# Substitutions in a minibinder against a Pseudomonas ANR family transcriptional regulator

The site on this Pseudomonas ANR family transcriptional regulator posed a problem of mixed chemistry. Its helices displayed a nonpolar patch of alanines and leucines bordered by lysine, arginine, glutamate and serine, so a binder had to cover hydrocarbon while accommodating charged and polar neighbours.

Target sequence: MFRDLTLSKAQRSSLALHEAARLAEQRKEWYSAAELYEGAASLCAEDGDDLLRRAEQCRSLCGDDDDKDI

Starting minibinder, 80 residues: MEEISPEDALNIFAAQLERIQEIVREERDVSDEEVIETAQALITILRYLRRRPTEDQRERFVRLTQSFENALAQLVELAQ

Backbone model:
């Protein structure tokens, strides 16, 4: 199978969401990062399992550091 | 925190898109927050589409989705 030199629109959008998720994760905005990883996975199935795993890790960190109930 | 109506959301996203498109057109510096906020808007628009808006609203959300996808990709490139 050829590895395409160009990306489809869905792949480009997924990669952009993935980059946004990395930025949110770096800033420790775990809820936002999880939502963005899930969004990236929904647009492109190729890396979906890895992206969903990262989303789950971020959601775990959100639950461990939950100040919303104060 | 109450949900924003689909019509109000459309107006909010349209205004946000205009500001983002200006950033892209001018190729000015892009903050991490601007990238994240644009990406969050895209996710939220997709959620509105799942909630079965009216046909007119659906067409408007679809158009916004396409515009936000393009704008986000361009913002990510400008931020690198």
């Amino acid at each position: 199978m050829f590895r395409d030199l160009t990306l489809s629109k869905a792949q480009r959008s997924s990669l952009a969401l993935h980059e946004a998720a990395r930025l949110a994760e770096q800033r420790k905005e775990w809820y936002s990062a999880a939502e963005l990883y899930e969004g990236a996975a929904s647009l492109c199935a190729e890396d979906g399992d890895d992206l969903l795993r990262r989303a789950e890790q971020c959601r775990s960190l959100c639950g461990d550091d939950d100040d919303k109930d104060i | 925190m109450e949900e924003i109506s689909p019509e109000d959301a459309l107006n909010i996203f349209a205004a946000q898109l205009e500001r983002i498109q200006e950033i892209v057109r001018e190729e000015r510096d892009v903050s991490d927050e601007e990238v994240i906020e644009t990406a969050q808007a895209l996710i939220t628009i997709l959620r509105y589409l799942r909630r079965r808006p009216t046909e007119d609203q659906r067409e408007r959300f679809v158009r916004l989705t396409q515009s936000f996808e393009n704008a986000l990709a361009q913002l990510v490139e400008l931020a690198q």

All structures and binding changes described here were computational predictions, not experimental observations.

Helix 2 of the starting binder lay against target Leu17, Ala20, Leu23, Ala24 and Leu36, while helix 3 covered target Ser13, Ala16, Leu17 and Glu19. Each mutant was compared with the parent sequence, meaning the best design up to that point. Below, residues belong to the binder unless marked as the target's.

## 1. p.Val35Tyr and p.Glu69Gln

The predicted binding outlook for p.Val35Tyr with p.Glu69Gln was neutral. In helix 2, Tyr35 kept valine's contacts with target Ala20 and Leu23, reached target Glu19 and hydrogen-bonded to the backbone of target Ala16. In helix 3, Gln69 added a hydrogen bond to target Ser13. Leu72 and Val76, however, lost target Leu17 and Glu19 respectively, possibly cancelling these gains. Neither substitution was kept.

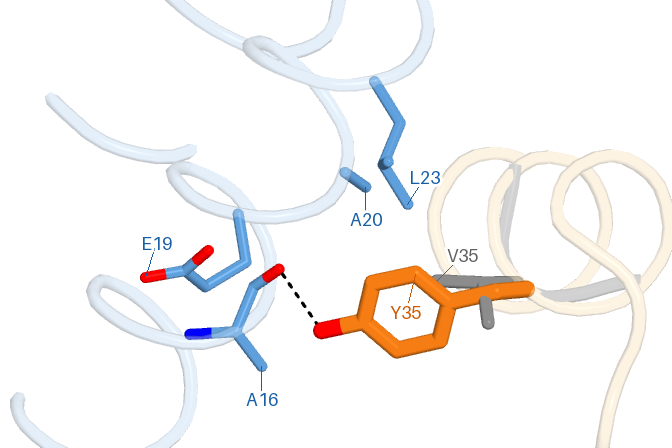
Close-up of p.Val35Tyr, with the old side chain gray, the new one orange, and target Ala16, Glu19, Ala20 and Leu23 blue. Here and below, any dashes link polar atoms that lie close in one sampled model; the description keeps to bonds found in a majority of the models.

## 2. p.Met1Ser

With p.Met1Ser, predicted binding improved. Neither residue at this terminal loop position held a steady contact with the target, so no direct interaction explained the gain. Elsewhere, Asp32 met target Arg27 and Glu69 hydrogen-bonded to target Ser13, while Val76 left target Ala16. This mutant became the parent sequence.

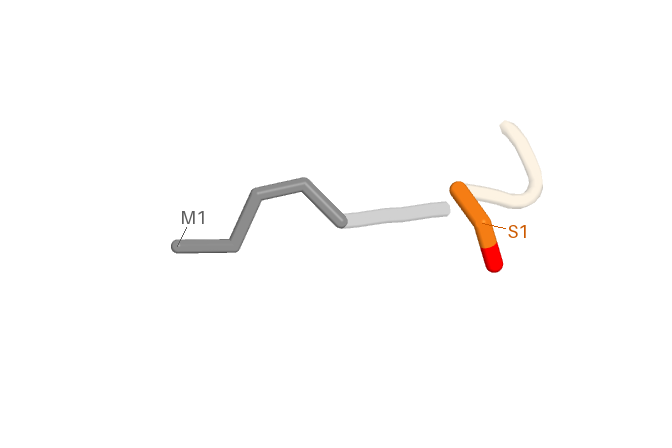
The p.Met1Ser site, with no target residue near enough to draw.

## 3. p.Asp32Glu

Following p.Asp32Glu, the binder was expected to bind about as tightly as the parent sequence. The longer acid in helix 2 stayed against target Leu23 and Arg27 and added a salt bridge to the arginine. Such a pairing may gain little where water competes for both charges. Asp32 was retained.

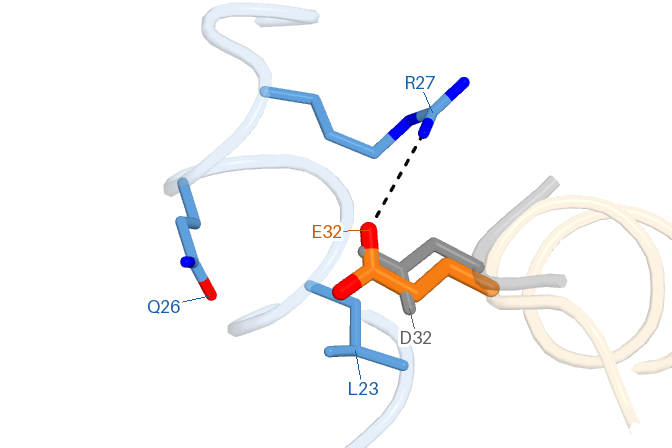
p.Asp32Glu beside target Leu23, Gln26 and Arg27.

## 4. p.Leu42Ile and p.Ala73Leu

For p.Leu42Ile with p.Ala73Leu, the computed outlook was neutral. Ala73 in helix 3 had only grazed target Ala16, whereas leucine rested against both target Arg12 and Ala16. In helix 2, isoleucine at position 42 gave up most of leucine's contact with target Leu17. The effects may have offset each other, and neither substitution was kept.

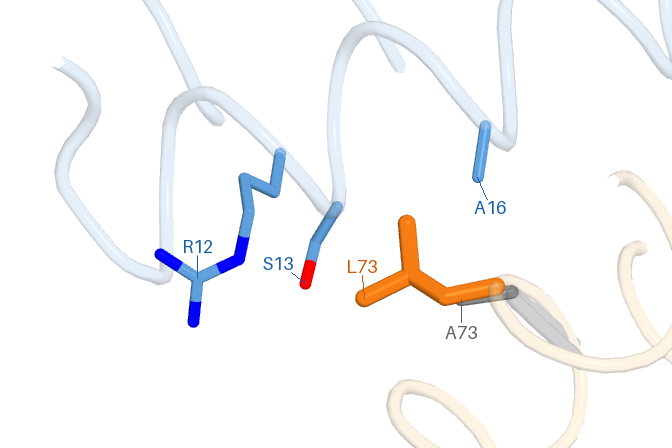
p.Ala73Leu with target Arg12, Ser13 and Ala16.

## 5. p.Glu3Asn

With p.Glu3Asn, modelled binding held steady. The substitution removed a negative charge from the N-terminal loop, where neither side chain engaged the target consistently. The parent sequence was unchanged.

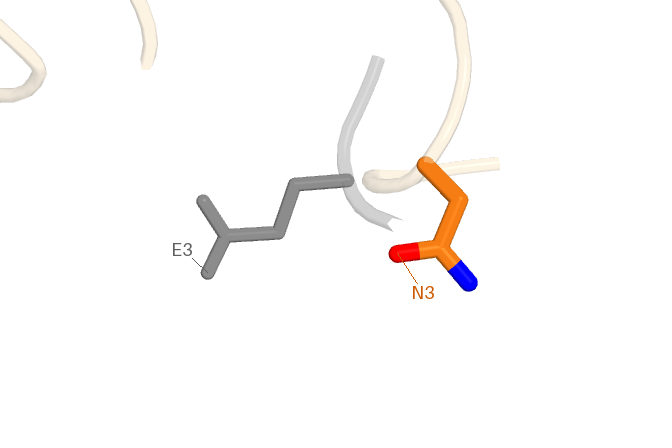
The p.Glu3Asn site, with no target residue within drawing range.

## 6. p.Glu33Trp

Following p.Glu33Trp, the binder was predicted to bind less tightly. Glu33 in helix 2 had only brushed target Arg27. Tryptophan instead lay against target Glu29, and Asp32 formed a salt bridge with target Arg27. A large aromatic ring was perhaps poorly suited to this charged rim, and it was discarded.

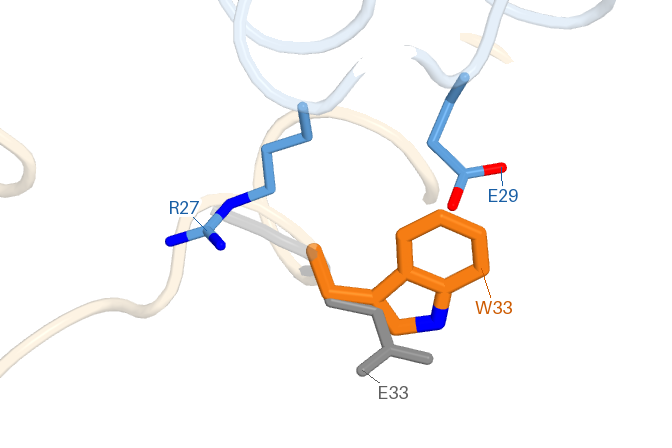
p.Glu33Trp near target Arg27 and Glu29.

## 7. p.Glu69Asp and p.Leu72Ile

The predicted outlook for p.Glu69Asp with p.Leu72Ile was negative. In helix 3, Asp69 kept the hydrogen bond to target Ser13 but packed against target Lys9 instead, and Ile72 still met target Ala16 and Leu17. Along helix 2, Gln40 and Ile43 gained contacts, but Val35 lost target Ala20, Leu42 lost target Leu17, and the salt bridge from Arg47 to target Glu35 broke. This rearrangement may have caused the decline, which could not be assigned to either substitution. Both were dropped.

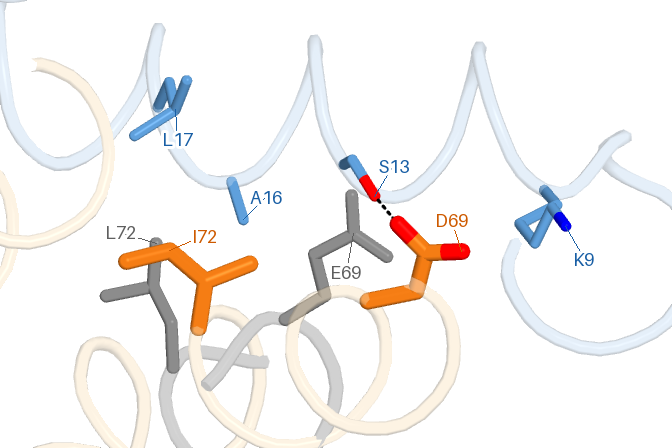
p.Leu72Ile and p.Glu69Asp with target Lys9, Ser13, Ala16 and Leu17.

## 8. p.Arg50Tyr and p.Leu72Phe

With p.Arg50Tyr and p.Leu72Phe, computed binding weakened sharply. Tyr50 in helix 2 lacked arginine's marginal contact with target Ser42. Phe72 touched target Ala16 and Leu17 as leucine had, while Glu69 stopped packing against target Ser13. The rigid phenyl ring may have fitted poorly, but these modest contact changes did not explain so large a loss. The pair was rejected.

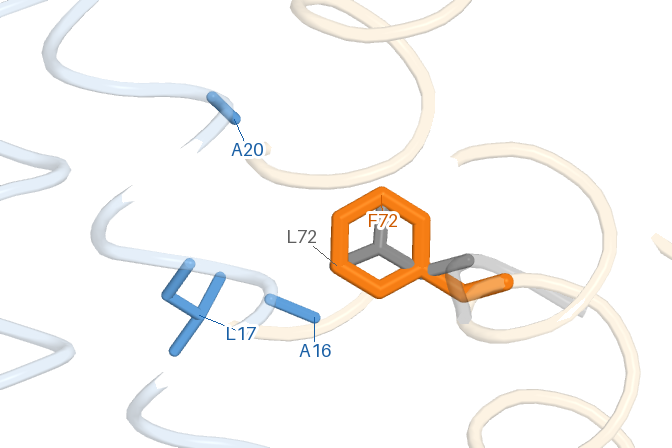
p.Leu72Phe with target Ala16, Leu17 and Ala20.

## 9. p.Asp32Tyr and p.Ile36Tyr

Following p.Asp32Tyr and p.Ile36Tyr, the binder was expected to bind far less tightly. In helix 2, Tyr32 kept target Arg27 but lost target Leu23, and Tyr36 found no steady partner where isoleucine had covered target Leu23 and Ala24. The binder shifted, gaining helix 3 contacts but breaking the links from Gln40 to target Ser32 and from Arg47 to target Glu35. Two rings a helical turn apart were probably too bulky here, and neither was kept.

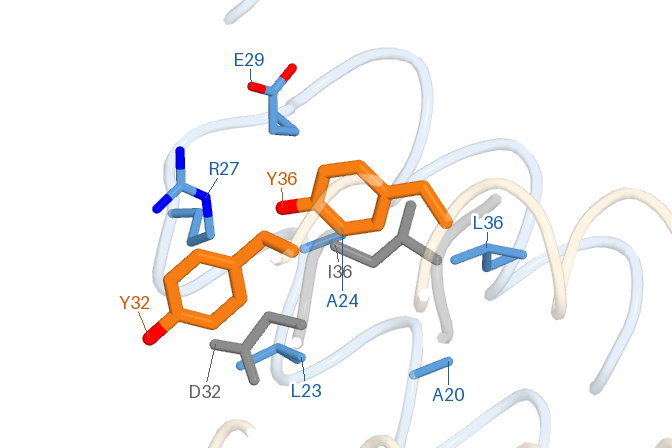
p.Ile36Tyr and p.Asp32Tyr with target Ala20, Leu23, Ala24, Arg27, Glu29 and Leu36.

## 10. p.Leu42Met and p.Leu72Pro

The modelled outlook for p.Leu42Met with p.Leu72Pro was strongly negative. Both original leucines had rested on target Leu17, but the mutant could not be placed reliably on the target, leaving its contacts unknown. Proline lacks the backbone hydrogen that a helix needs and plausibly disrupted helix 3, although its effect was not isolated. The parent sequence stood.

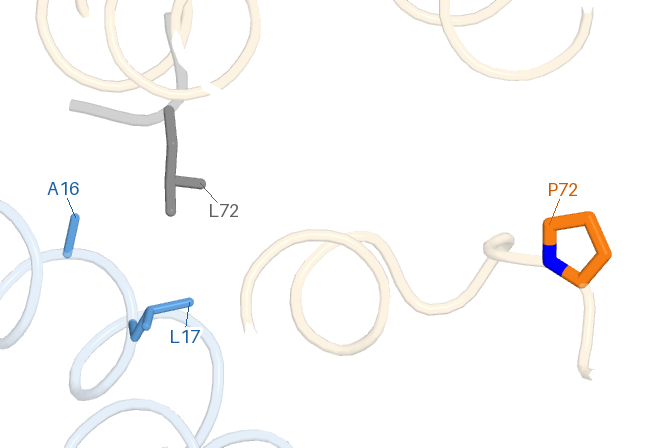
p.Leu72Pro laid onto the earlier design's pose, with target Ala16 and Leu17.

## 11. p.Gln66Asp and p.Ala73Ile

With p.Gln66Asp and p.Ala73Ile, predicted binding improved. In helix 3, Gln66 had scarcely reached target Lys9, and Ala73 had only grazed target Ala16. Asp66 now formed a salt bridge with that lysine, while Ile73 lay against target Arg12 and Ser13. Glu69 and Asn70 also engaged target Lys9, although Glu69 lost its hydrogen bond to target Ser13, and Ile43 moved from target Gly39 to target Glu35. Charge pairing and fuller packing were both plausible contributors, and the two substitutions entered the parent sequence together.

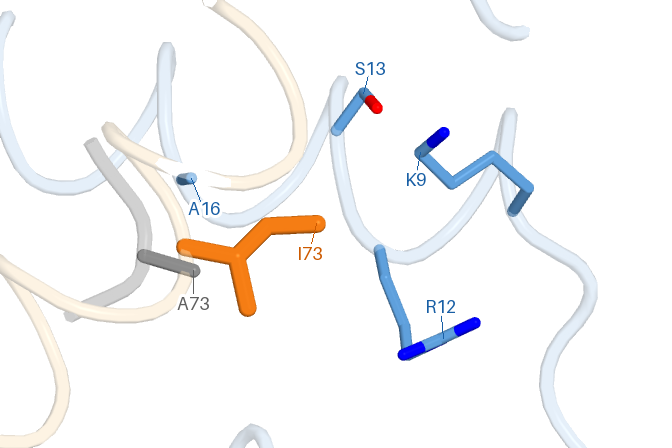
p.Ala73Ile with target Lys9, Arg12, Ser13 and Ala16.

## 12. p.Asp32Ser and p.Ala39His

Following p.Asp32Ser and p.Ala39His, the binder was predicted to bind far less tightly. In helix 2, Ser32 lost aspartate's contact with target Leu23, and His39 exchanged alanine's packing against target Leu36 for a hydrogen bond to target Ser32. The binder docked differently, suggesting that histidine did not fit the space alanine had occupied, though the serine may have contributed. Both were discarded.

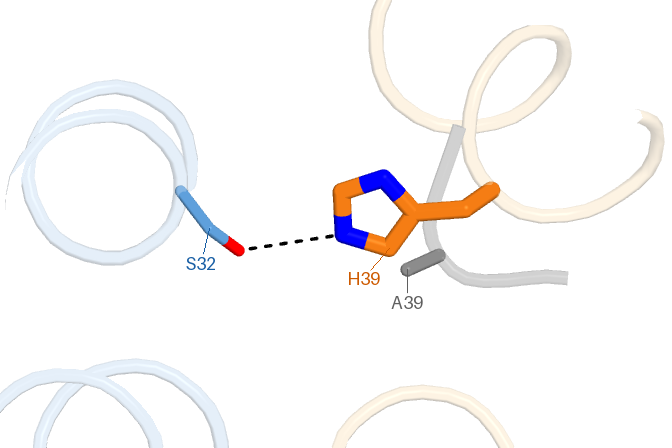
p.Ala39His with target Ser32, the old binder laid onto the mutant's pose.

## 13. p.Glu69Leu and p.Ala79Asn

For p.Glu69Leu with p.Ala79Asn, the computed outlook was negative. Leu69 still touched target Ser13 but lost glutamate's packing and salt bridge with target Lys9, and Ile73 drew away from target Ser13. At the end of helix 3, Asn79 just reached target Leu23, where alanine had no steady contact. The lost charge pair seemed the likelier cause, and neither substitution was kept.

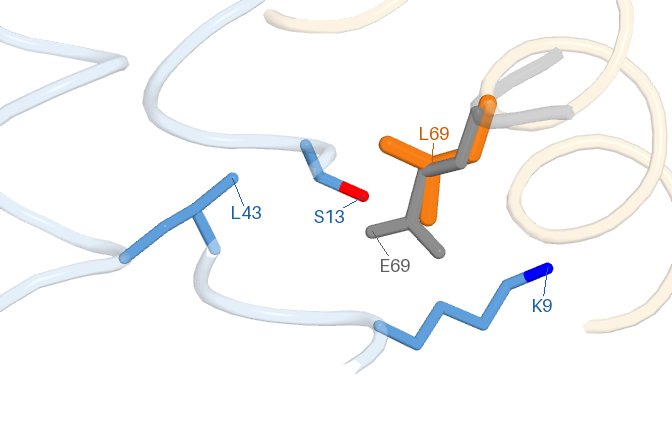
p.Glu69Leu with target Lys9, Ser13 and Leu43.

## 14. p.Glu69Leu

With p.Glu69Leu alone, modelled binding weakened greatly. Leucine lay against target Arg12 and Ser13 but could not replace the salt bridge to target Lys9. Asn70 also lost its hydrogen bond to that lysine, and Ile43 left target Glu35. In this background, Glu69 appeared to support the polar network around the lysine, and it was retained.

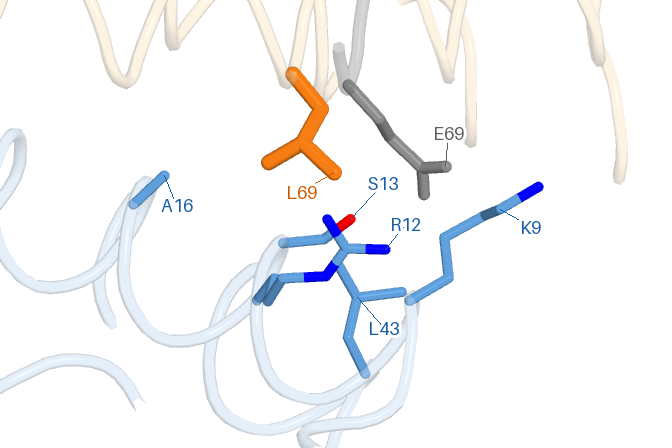
p.Glu69Leu among target Lys9, Arg12, Ser13, Ala16 and Leu43.

## 15. p.Leu17Ala

Following p.Leu17Ala, the binder was expected to bind about as tightly as the parent sequence. The binder's own position 17 sat in helix 1 and had no steady target contact with either side chain, consistent with the neutral result. Ile73 gained a contact with target Phe2, but the substitution was not carried forward.

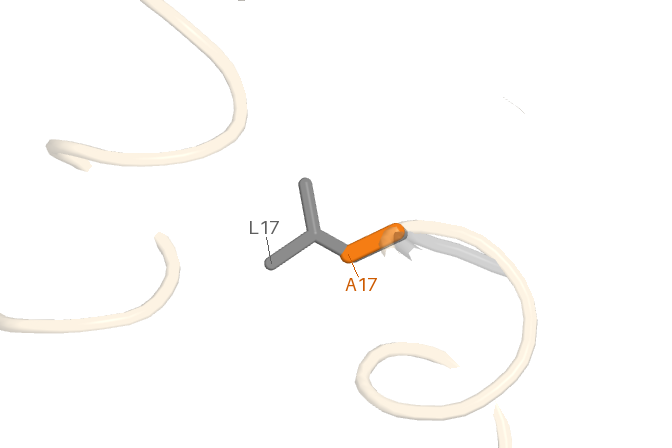
The binder's p.Leu17Ala site, with no target residue close enough to show.

## 16. p.Ala79Asn

The predicted outlook for p.Ala79Asn alone was neutral. Asparagine again skimmed target Leu23, which alanine had not steadily reached. This tolerance supported p.Glu69Leu as the source of the loss in mutant 13. Ala79 remained.

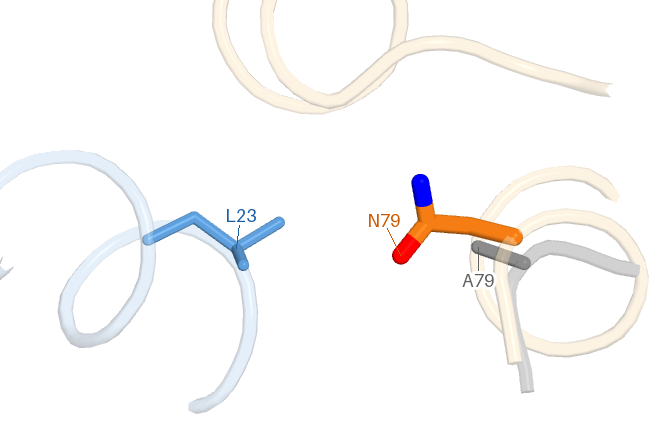
p.Ala79Asn beside target Leu23.

## 17. p.Ile43Trp

With p.Ile43Trp, computed binding weakened severely. Isoleucine in helix 2 had contacted target Leu17 and Glu35, whereas tryptophan contacted target Leu17 and Gly39. Leu42 lost target Leu17, Arg47 lost its salt bridge to target Glu35, and Asp32 traded target Leu23 for a salt bridge with target Arg27. In this background the indole apparently displaced useful neighbouring contacts, and Ile43 was retained.

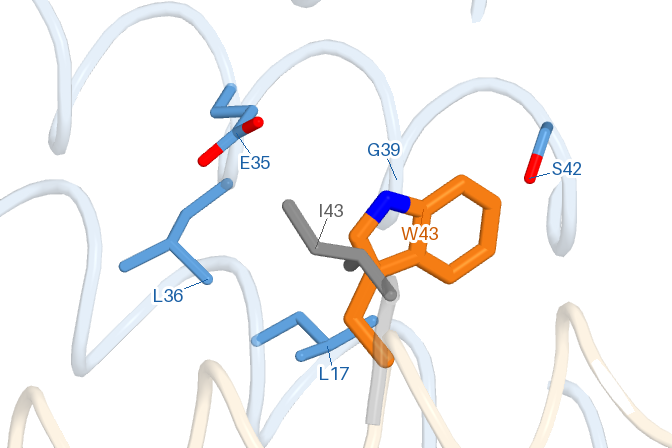
p.Ile43Trp with target Leu17, Glu35, Leu36, Gly39 and Ser42.

## 18. p.Ile43Trp and p.Glu69Leu

Following p.Ile43Trp and p.Glu69Leu together, the binder was predicted to bind about as tightly as the parent sequence, although each alone had fared far worse. Trp43 reached target Leu43 as well as target Leu17 and Gly39, and Leu69 again left target Lys9 to lie against target Arg12 and Ser13. Leu42 and Leu72 lost target Leu17, and Asn70 lost target Lys9.

However, the bridge from Arg47 to target Glu35 survived, Gln40 met target Leu36, and new hydrogen bonds joined Arg50 to target Ser42 and Thr65 to target Lys9. The two nonpolar side chains may have allowed a compensating fit that neither reached alone. The pair was not adopted.

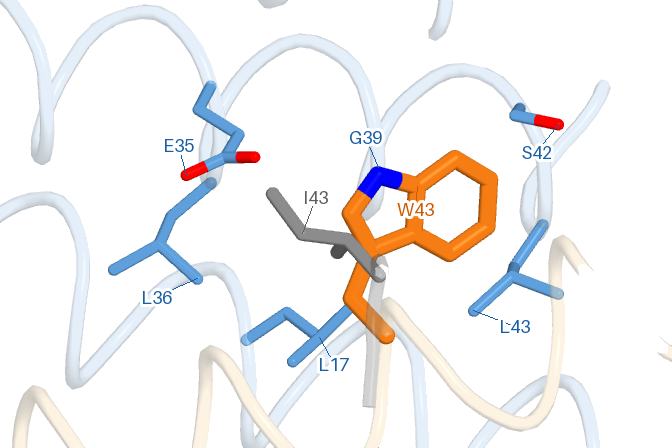
p.Ile43Trp with target Leu17, Glu35, Leu36, Gly39, Ser42 and Leu43.

## 19. p.Glu33Gln

The modelled outlook for p.Glu33Gln was neutral. Glutamine hydrogen-bonded to target Arg27, which glutamate had only brushed. That bond may have been balanced by the loss of charge attraction, and Glu33 stayed.

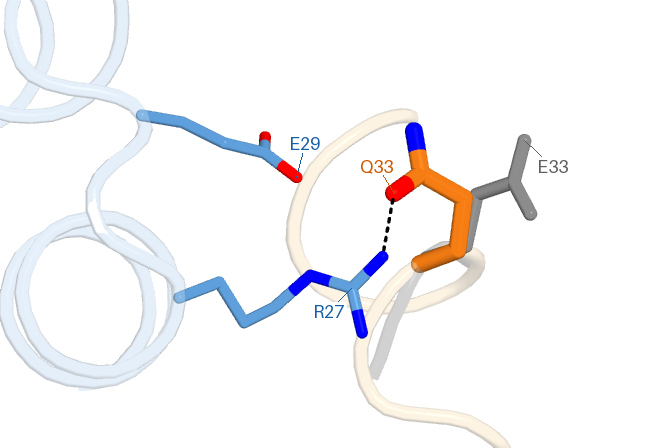
p.Glu33Gln near target Arg27 and Glu29.

## The final design and the target's preferences

The best design was mutant 11, carrying p.Met1Ser, p.Gln66Asp and p.Ala73Ile. Its predicted binding was far better than that of the starting design, and its interface was modelled with confidence.

Final sequence: SEEISPEDALNIFAAQLERIQEIVREERDVSDEEVIETAQALITILRYLRRRPTEDQRERFVRLTDSFENALIQLVELAQ

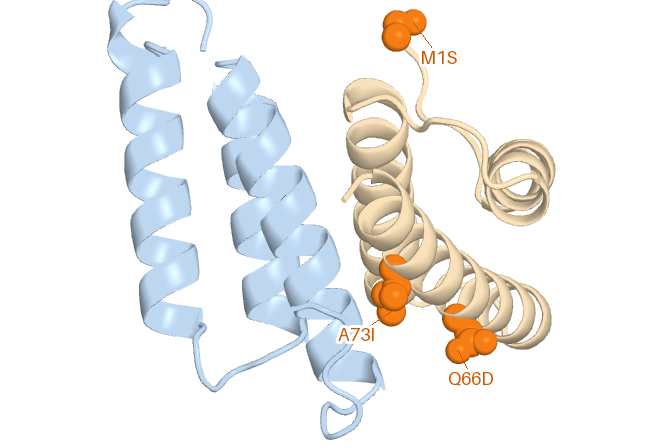
The final complex, with the target pale blue, the binder pale orange, and the side chains from p.Met1Ser, p.Gln66Asp and p.Ala73Ile as orange spheres.

The predictions favored an aliphatic centre. Val35 and Ile36 covered target Ala20, Leu23 and Ala24, the small Ala39 fitted against target Leu36, and Leu42, Ile43 and Leu72 surrounded target Leu17. Ile73 extended the packing to target Arg12 and Ser13, and Val76 to target Phe2, Ala16 and Glu19.

Around this centre, they favored complementary polar groups: acids at positions 66 and 69 and the amide of Asn70 for target Lys9, Glu77 for target Arg3, Gln40 for target Ser32, and Arg47 for target Glu35. The mutants seen to lose that last salt bridge all fared worse, whereas an added polar bond to target Arg27 brought no predicted gain.

The predictions argued against tryptophan at position 33, and against the combinations that placed tyrosine at 32 and 36, histidine at 39, or isoleucine, phenylalanine or proline at 72. Tryptophan at 43 and leucine at 69 were each strongly disfavored alone and merely tolerated together. Overall, the predictions favored compact nonpolar side chains on the target's alanine and leucine patch, with opposite charges facing its Lys9 and Glu35.